Recognising a charged loop surface on ThiS with a nanobody

A surface made largely of loops and charged side chains is difficult to bind, because every polar group that is buried gives up water and needs a new partner. This site on the thiamine biosynthesis protein ThiS, from Bacteroidota, posed that problem with acidic and basic residues side by side. All structures and binding effects described here were computed, and none was measured.

Target sequence: MKVTLNNNPEQLPGDELTIRQVLRIKNFTFPNLVVKINGQLVRKPQWEDAAIKEGDTVEIIHMISGG

Starting nanobody, numbered sequentially rather than by an antibody scheme: QVQLQESGGGLVQAGGSLRLSCAASGRTDSINRMGWFRQAPGTEREFVAAIRVRSGITYYADSVKGRFTISIDKAKNTVYLQMNSLKPEDTAVYYCAANAADDPGRLYRYWGQGTQVTVSS

Backbone model:
Amino acid sequence: MKVTLNNNPEQLPGDELTIRQVLRIKNFTFPNLVVKINGQLVRKPQWEDAAIKEGDTVEIIHMISGG
Amino acid sequence: QVQLQESGGGLVQAGGSLRLSCAASGRTDSINRMGWFRQAPGTEREFVAAIRVRSGITYYADSVKGRFTISIDKAKNTVYLQMNSLKPEDTAVYYCAANAADDPGRLYRYWGQGTQVTVSS
């Protein structure tokens, strides 16, 4: 599937993936990630329950603490 | 409220076939998409297949394409997963899941209890 990830085109395997699967595939290991699918916030307990598909806009942003 | 009940899991030899069923009850007119996920011990839950209830459009993980087929019987509010050419790596607990029509976040809100599929070599 093809999605927009952090404003860049990204090719990912299969027709759907959960957010947890995307984090593993992209090796996003930071503890303070903010995830949005098509502008909708997806909280950490939902990362195994929310899935992306062809044409989605996905934002996965590391929140920097301090100042 | 939606309740999901899986059935059809079991033990099967590699190369064999199995058909899972998931019956939905309750406010089923609110369901937009139904699907299957699986989880083996010590791993994250992974997407397997989904179907859009009204259009019939199907979605598959690459690892199951060509081997698994998802279908729906709208009259019974039941989704089926036909699993052919089974491999030991398909061994997992299979969960039925559904999202609501008013859920824009791709969230599978409703989940069954799971059914075990074991593929022996």

In the starting model, binder R33, E44, R45 and K65 formed salt bridges with target E16, R24, D49 and D15, respectively. The binder's second loop, CDR2, lay against target D15, E16 and K53, while CDR3 bonded to the backbone of target D49 and A51. Each mutant was made from the best design so far.

The first mutant combined R106L and L107I in CDR3, and the predicted call was greatly reduced binding. Binder R106 had formed a salt bridge with target D56, and L107 had rested against target Q46 and D49. The mutant could not be placed reliably. Leucine cannot replace the salt bridge, and isoleucine branches closer to the backbone, so either edit might have been responsible.

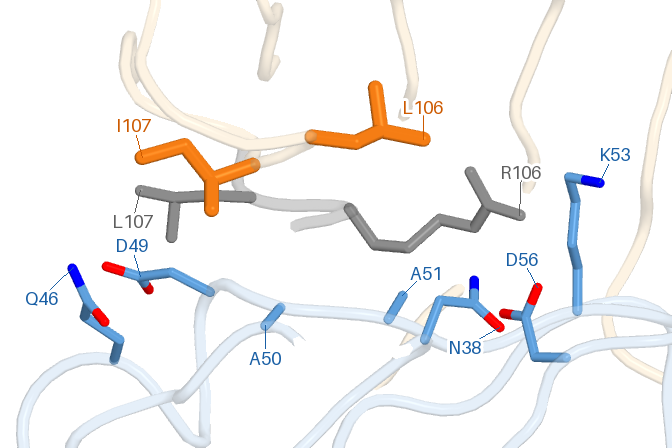
R106L and L107I overlaid on the earlier pose near target Q46, D49 and D56, with old side chains gray, new ones orange and target residues blue. Each close-up shows one of several predicted models, with close polar atoms joined by dashes; a bond that most other predictions lack is treated as absent in the text.

With Y59S in CDR2 and Y108F in CDR3, the modelled grip was tighter, and both edits were kept. Binder Y59 had lain across target D15, E16 and K53, whereas serine touched E16 and hydrogen-bonded to it. Binder F108 lost the tyrosine's bond to target E16 but retained its backbone bond to target D49. The carboxylate thus exchanged one hydroxyl partner for another, perhaps better placed.

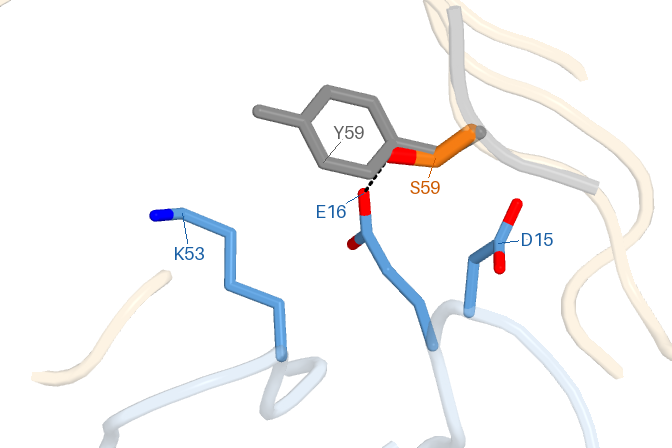
Y59S beside target D15, E16 and K53.

By the model's reckoning, P104S with R106S in CDR3 gave a stronger binder, which became the best design so far. Binder S104 still touched target Q40. Binder S106 kept the contact with target I37 and the backbone bond to A51, giving up both the salt bridge to D56 and a positive charge beside K53. Relief of that repulsion may have outweighed the lost bridge, although binder R33 now replaced R52 near the same lysine.

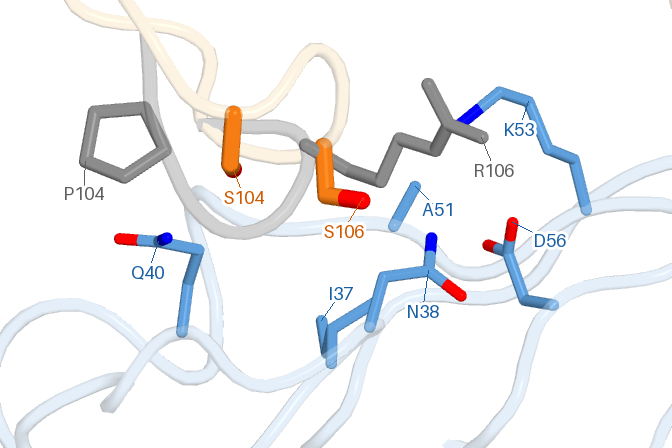
P104S and R106S beside target I37, Q40, A51, K53 and D56.

For G105P with S106D, the prediction was much reduced binding. Binder G105 had only grazed target K53, and no dependable pose emerged for the mutant. Proline may have restricted the loop next to its bond with target A51, or aspartate may have been repelled by target D56.

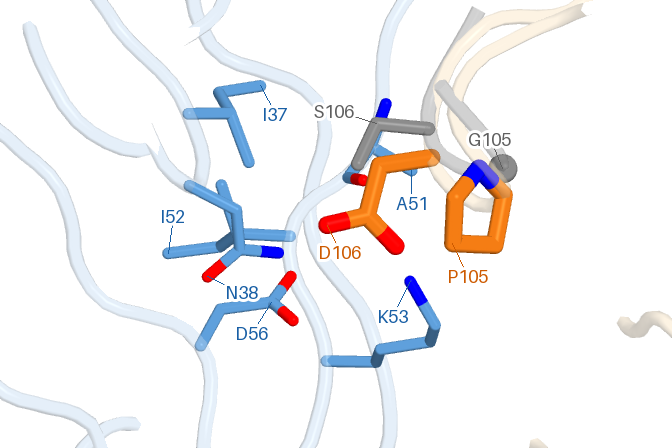
G105P and S106D overlaid on the earlier pose near target A51, K53 and D56.

The S59N and F108Y mutant had a far looser predicted grip. Binder S59 had bonded to target E16, as had the original Y108, but the new contacts were uncertain. Both replacements can donate hydrogen bonds, which suggested that a donor alone was insufficient and its geometry mattered.

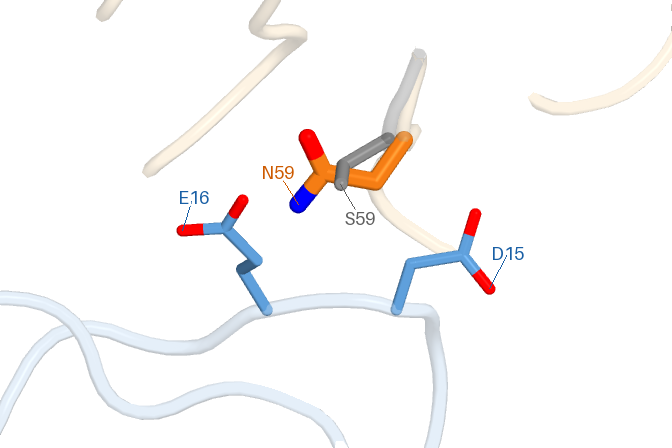
S59N overlaid on the earlier pose near target D15 and E16.

R33H in CDR1 with T58D in CDR2 was reckoned a much weaker binder by the model. Binder R33 had paired with target E16, while T58 had brushed target D15. With no trustworthy pose, the plausible causes were a salt bridge lost to the shorter, mostly neutral histidine and a new acid near an acidic loop.

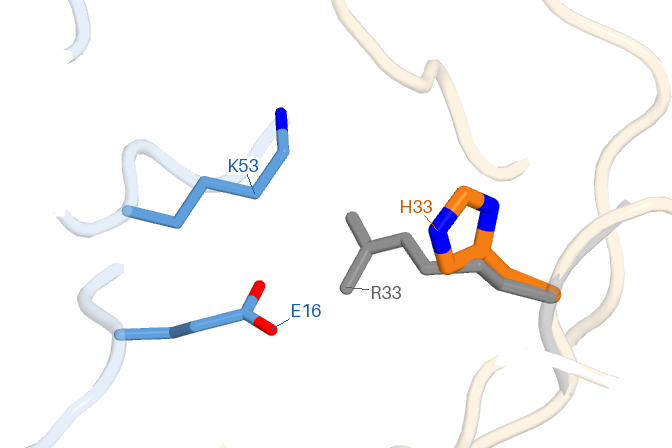
R33H overlaid on the earlier pose near target E16 and K53.

A50I in CDR2 together with L107I was predicted to reduce binding sharply. Binder A50 had made marginal contact with target E16, and L107 had covered target Q46 and D49. The mutant's placement was unresolved, but added bulk at the first position or altered branching at the second could have spoiled the fit.

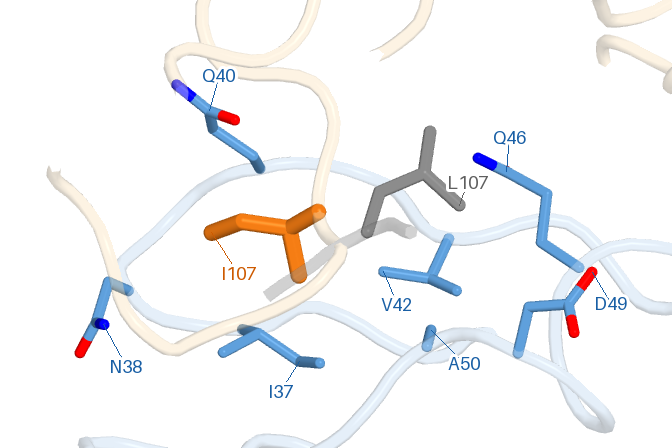
L107I beside target V42, Q46, D49 and A50.

The computed grip of the CDR2 mutant R52K with T58S was far looser. Binder R52 and T58 had scarcely reached target K53 and D15, respectively, and the mutant found no convincing pose. These contacts did not explain so large a loss from such conservative edits.

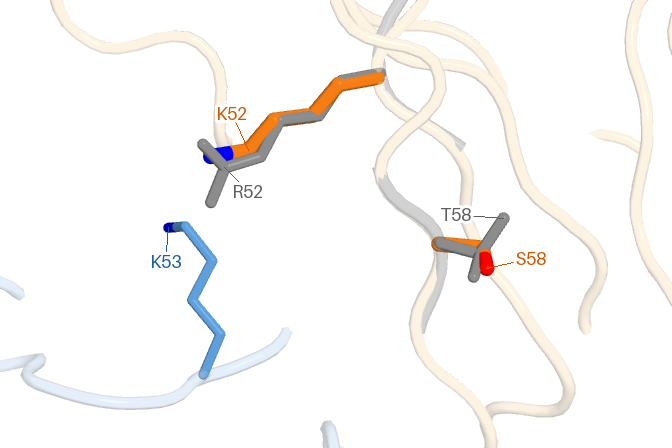
R52K and T58S overlaid on the earlier pose near target K53.

S59Y and S106R restored two starting residues and, by the model's reckoning, made a much weaker binder. Tyrosine again spread over target D15, E16 and K53, without the serine's hydrogen bond. Arginine regained its bridge to target D56, along with its closeness to the like-charged K53. At least one serine therefore appeared to matter, and wider contact did not compensate for replacing them.

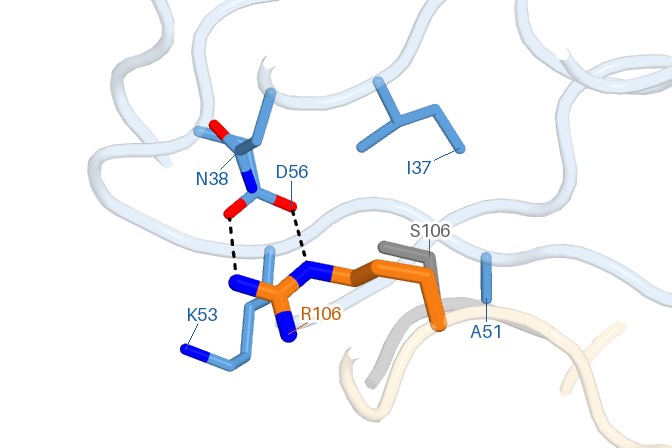
S106R beside target I37, A51, K53 and D56.

The predicted call on S106V with L107Y was a large loss of binding. Binder S106 had nestled against target I37, and L107 against target Q46 and D49. Their replacements could not be located with confidence. A branched valine and a larger aromatic ring may have crowded a stretch where the two backbones met.

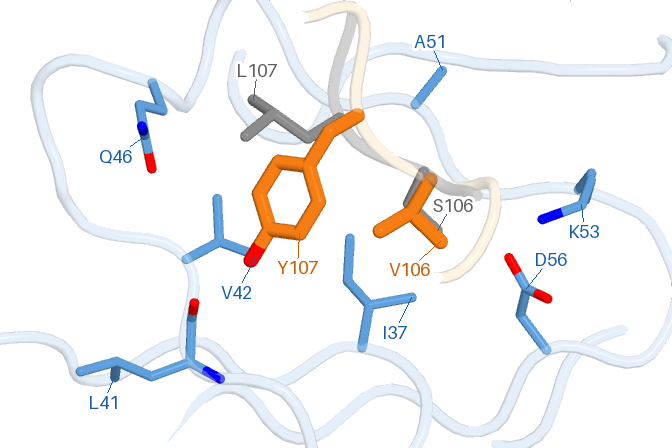
S106V and L107Y overlaid on the earlier pose near target I37, Q46 and A51.

With S59R and S104N, the modelled grip became much looser. The binder serines had contacted target E16 and Q40, respectively, and no reliable arrangement replaced these contacts. Although arginine complements the acidic loop in charge, it may have been too long for the space that serine occupied.

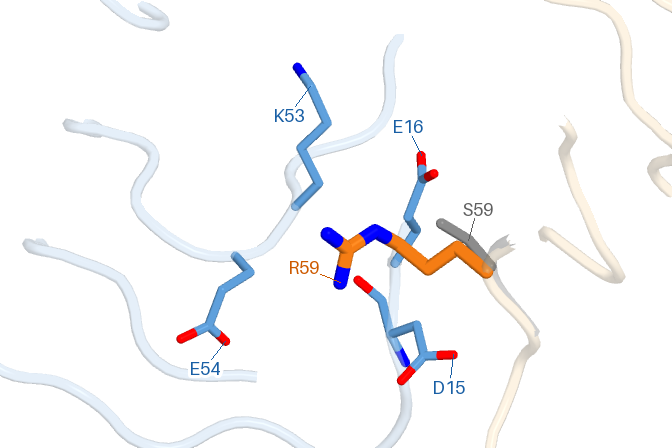
S59R overlaid on the earlier pose near target D15, E16 and K53.

The model judged R52W in CDR2 with D103E in CDR3 a stronger binder, and both edits were carried forward. Tryptophan packed against target K53, which arginine had hardly touched, while binder position 103 had no persistent contact before or after. Binder S106 also gained a hydrogen bond to target K53, and S59 a contact with target D15. An aromatic face suits lysine's hydrocarbon chain and positive charge, making W52 the likelier contributor, though the edits were never separated.

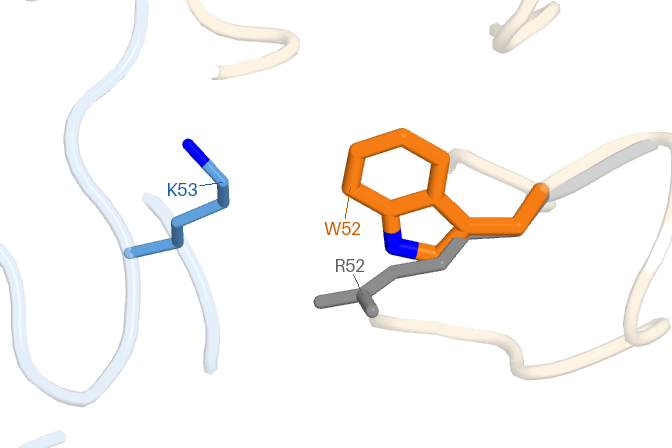
R52W beside target K53.

For S104F with L107I, the prediction was greatly reduced binding. Binder S104 had by now acquired a backbone-mediated hydrogen bond with target K53, and L107 still lay on target Q46 and D49. The new pose was uncertain. Every mutant carrying L107I had fared badly, casting suspicion on that edit without isolating it.

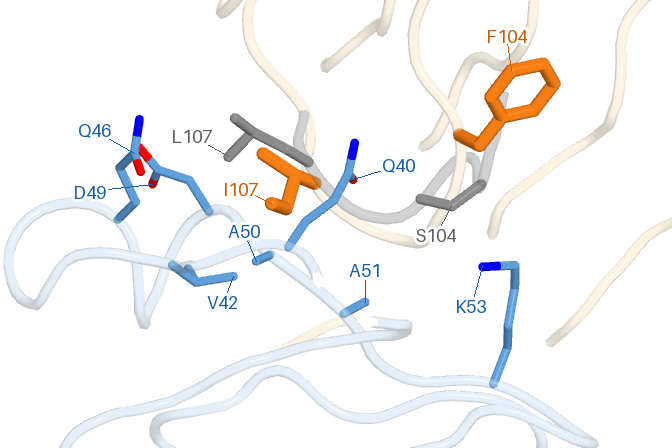
S104F and L107I overlaid on the earlier pose near target Q40, Q46, D49 and K53.

The S106A and F108L mutant's predicted grip was far looser, with no well-defined pose. Alanine lacks the hydroxyl with which binder S106 had bonded to target K53. Binder F108 had held target D49 through its backbone, which leucine could also do, but the ring might have supported the loop's shape.

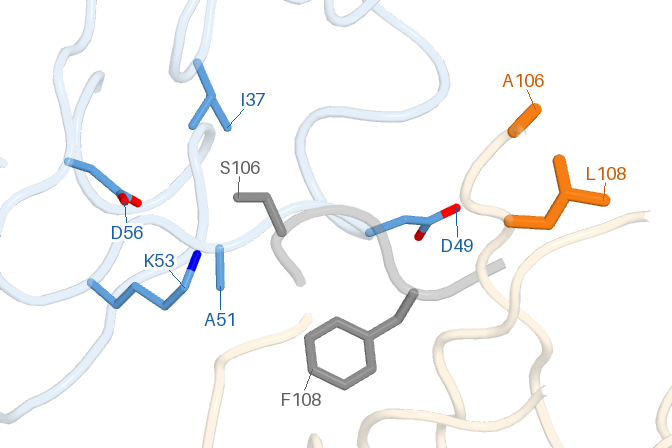
S106A and F108L overlaid on the earlier pose near target D49, A51 and K53.

By the model's reckoning, D102F with S106Y in CDR3 bound much more weakly. Binder D102 had only skimmed target Q40, whereas S106 had engaged target I37, A51 and K53. No credible complex emerged, possibly because tyrosine carries its hydroxyl too far out to stand in for serine.

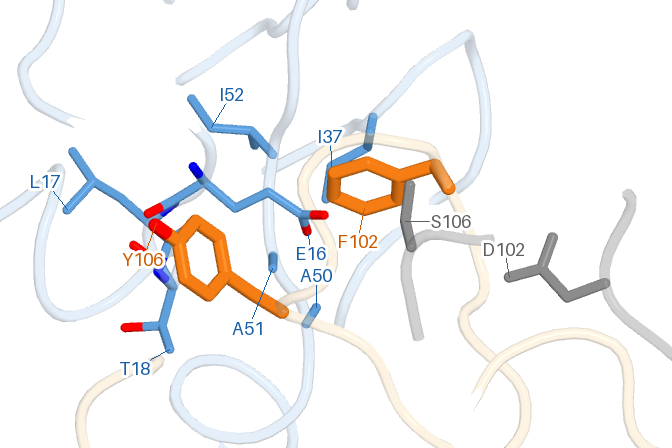
D102F and S106Y overlaid on the earlier pose near target I37, A50 and A51.

D102S with S106D was predicted to cut binding severely, and its contacts could not be established. Aspartate might in principle have taken over the serine's bond to target K53, but target D56 was also close. Both mutants carrying S106D did poorly, consistent with repulsion or the cost of burying a charge.

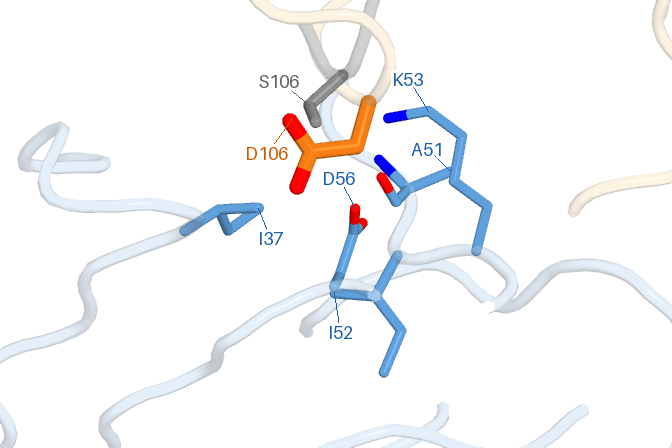
S106D overlaid on the earlier pose near target I37, K53 and D56.

The computed grip of D102G with G105R was much looser, and its placement was doubtful. The original binder residues had touched target Q40 and K53 too lightly to explain this. Exchanging the location of a glycine could have reshaped CDR3, or arginine could have repelled the target lysine.

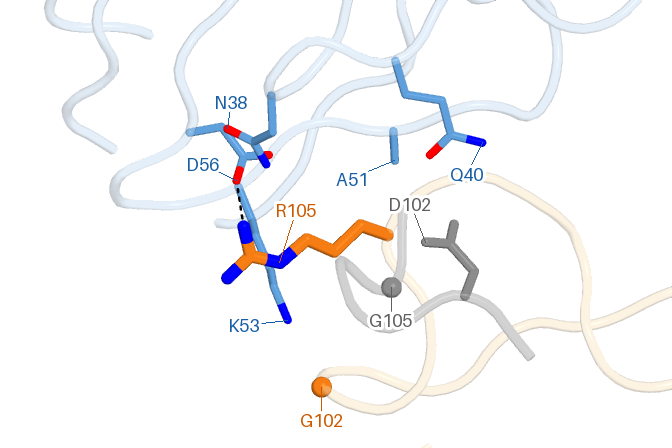
D102G and G105R beside target Q40, K53 and D56.

The model rated R33Y with S59K a far weaker binder than the best design so far. Both original residues had held target E16, one by a salt bridge and the other by a hydrogen bond. No secure pose was found, and the long lysine presumably could not make up for disturbing that pair.

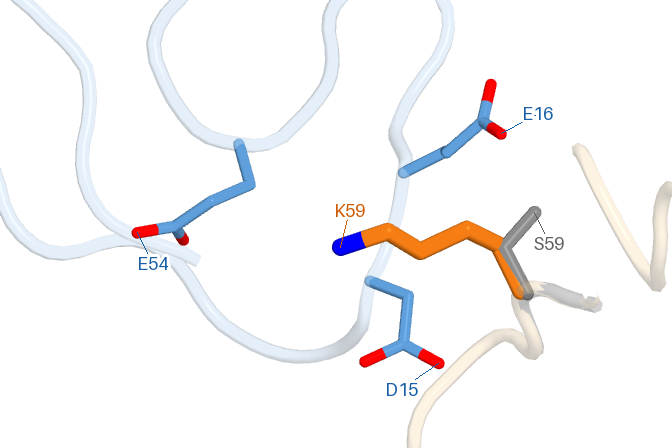
S59K overlaid on the earlier pose near target D15, E16 and E54.

The best design overall carried R52W, Y59S, D103E, P104S, R106S and Y108F. It had a confidently modelled interface and was predicted to bind far better than the starting nanobody.

Final sequence: QVQLQESGGGLVQAGGSLRLSCAASGRTDSINRMGWFRQAPGTEREFVAAIWVRSGITSYADSVKGRFTISIDKAKNTVYLQMNSLKPEDTAVYYCAANAADESGSLFRYWGQGTQVTVSS

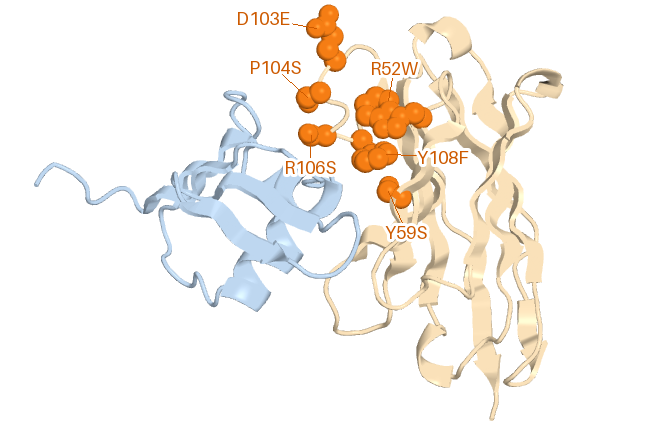
The whole final complex, with the target pale blue, the binder pale orange and side chains that differ from the start as orange spheres.

The predictions favored a binder that met target E16 with arginine at 33 and serine at 59, and surrounded target K53 with neutral partners: an aromatic ring at 52 and serines at 104 and 106. The favored CDR3 kept glycine at 105, leucine at 107 against target Q46 and D49, and backbone bonds from S106 and F108 to target A51 and D49. The framework supplied salt bridges through E44, R45 and K65, backbone bonding through Y60, and packing through F37, F47 and W111, although these positions were never varied.

The predictions disfavored mutants with larger side chains at binder position 59, anything tried in place of serine at 106, or replacements for R33, G105 or L107. Because the edits came in pairs, these preferences remained inferences. Taken together, they pointed to small, well-placed hydrogen-bonding groups where the chains approached closely, and to caution with charge wherever a target acid and base lay side by side.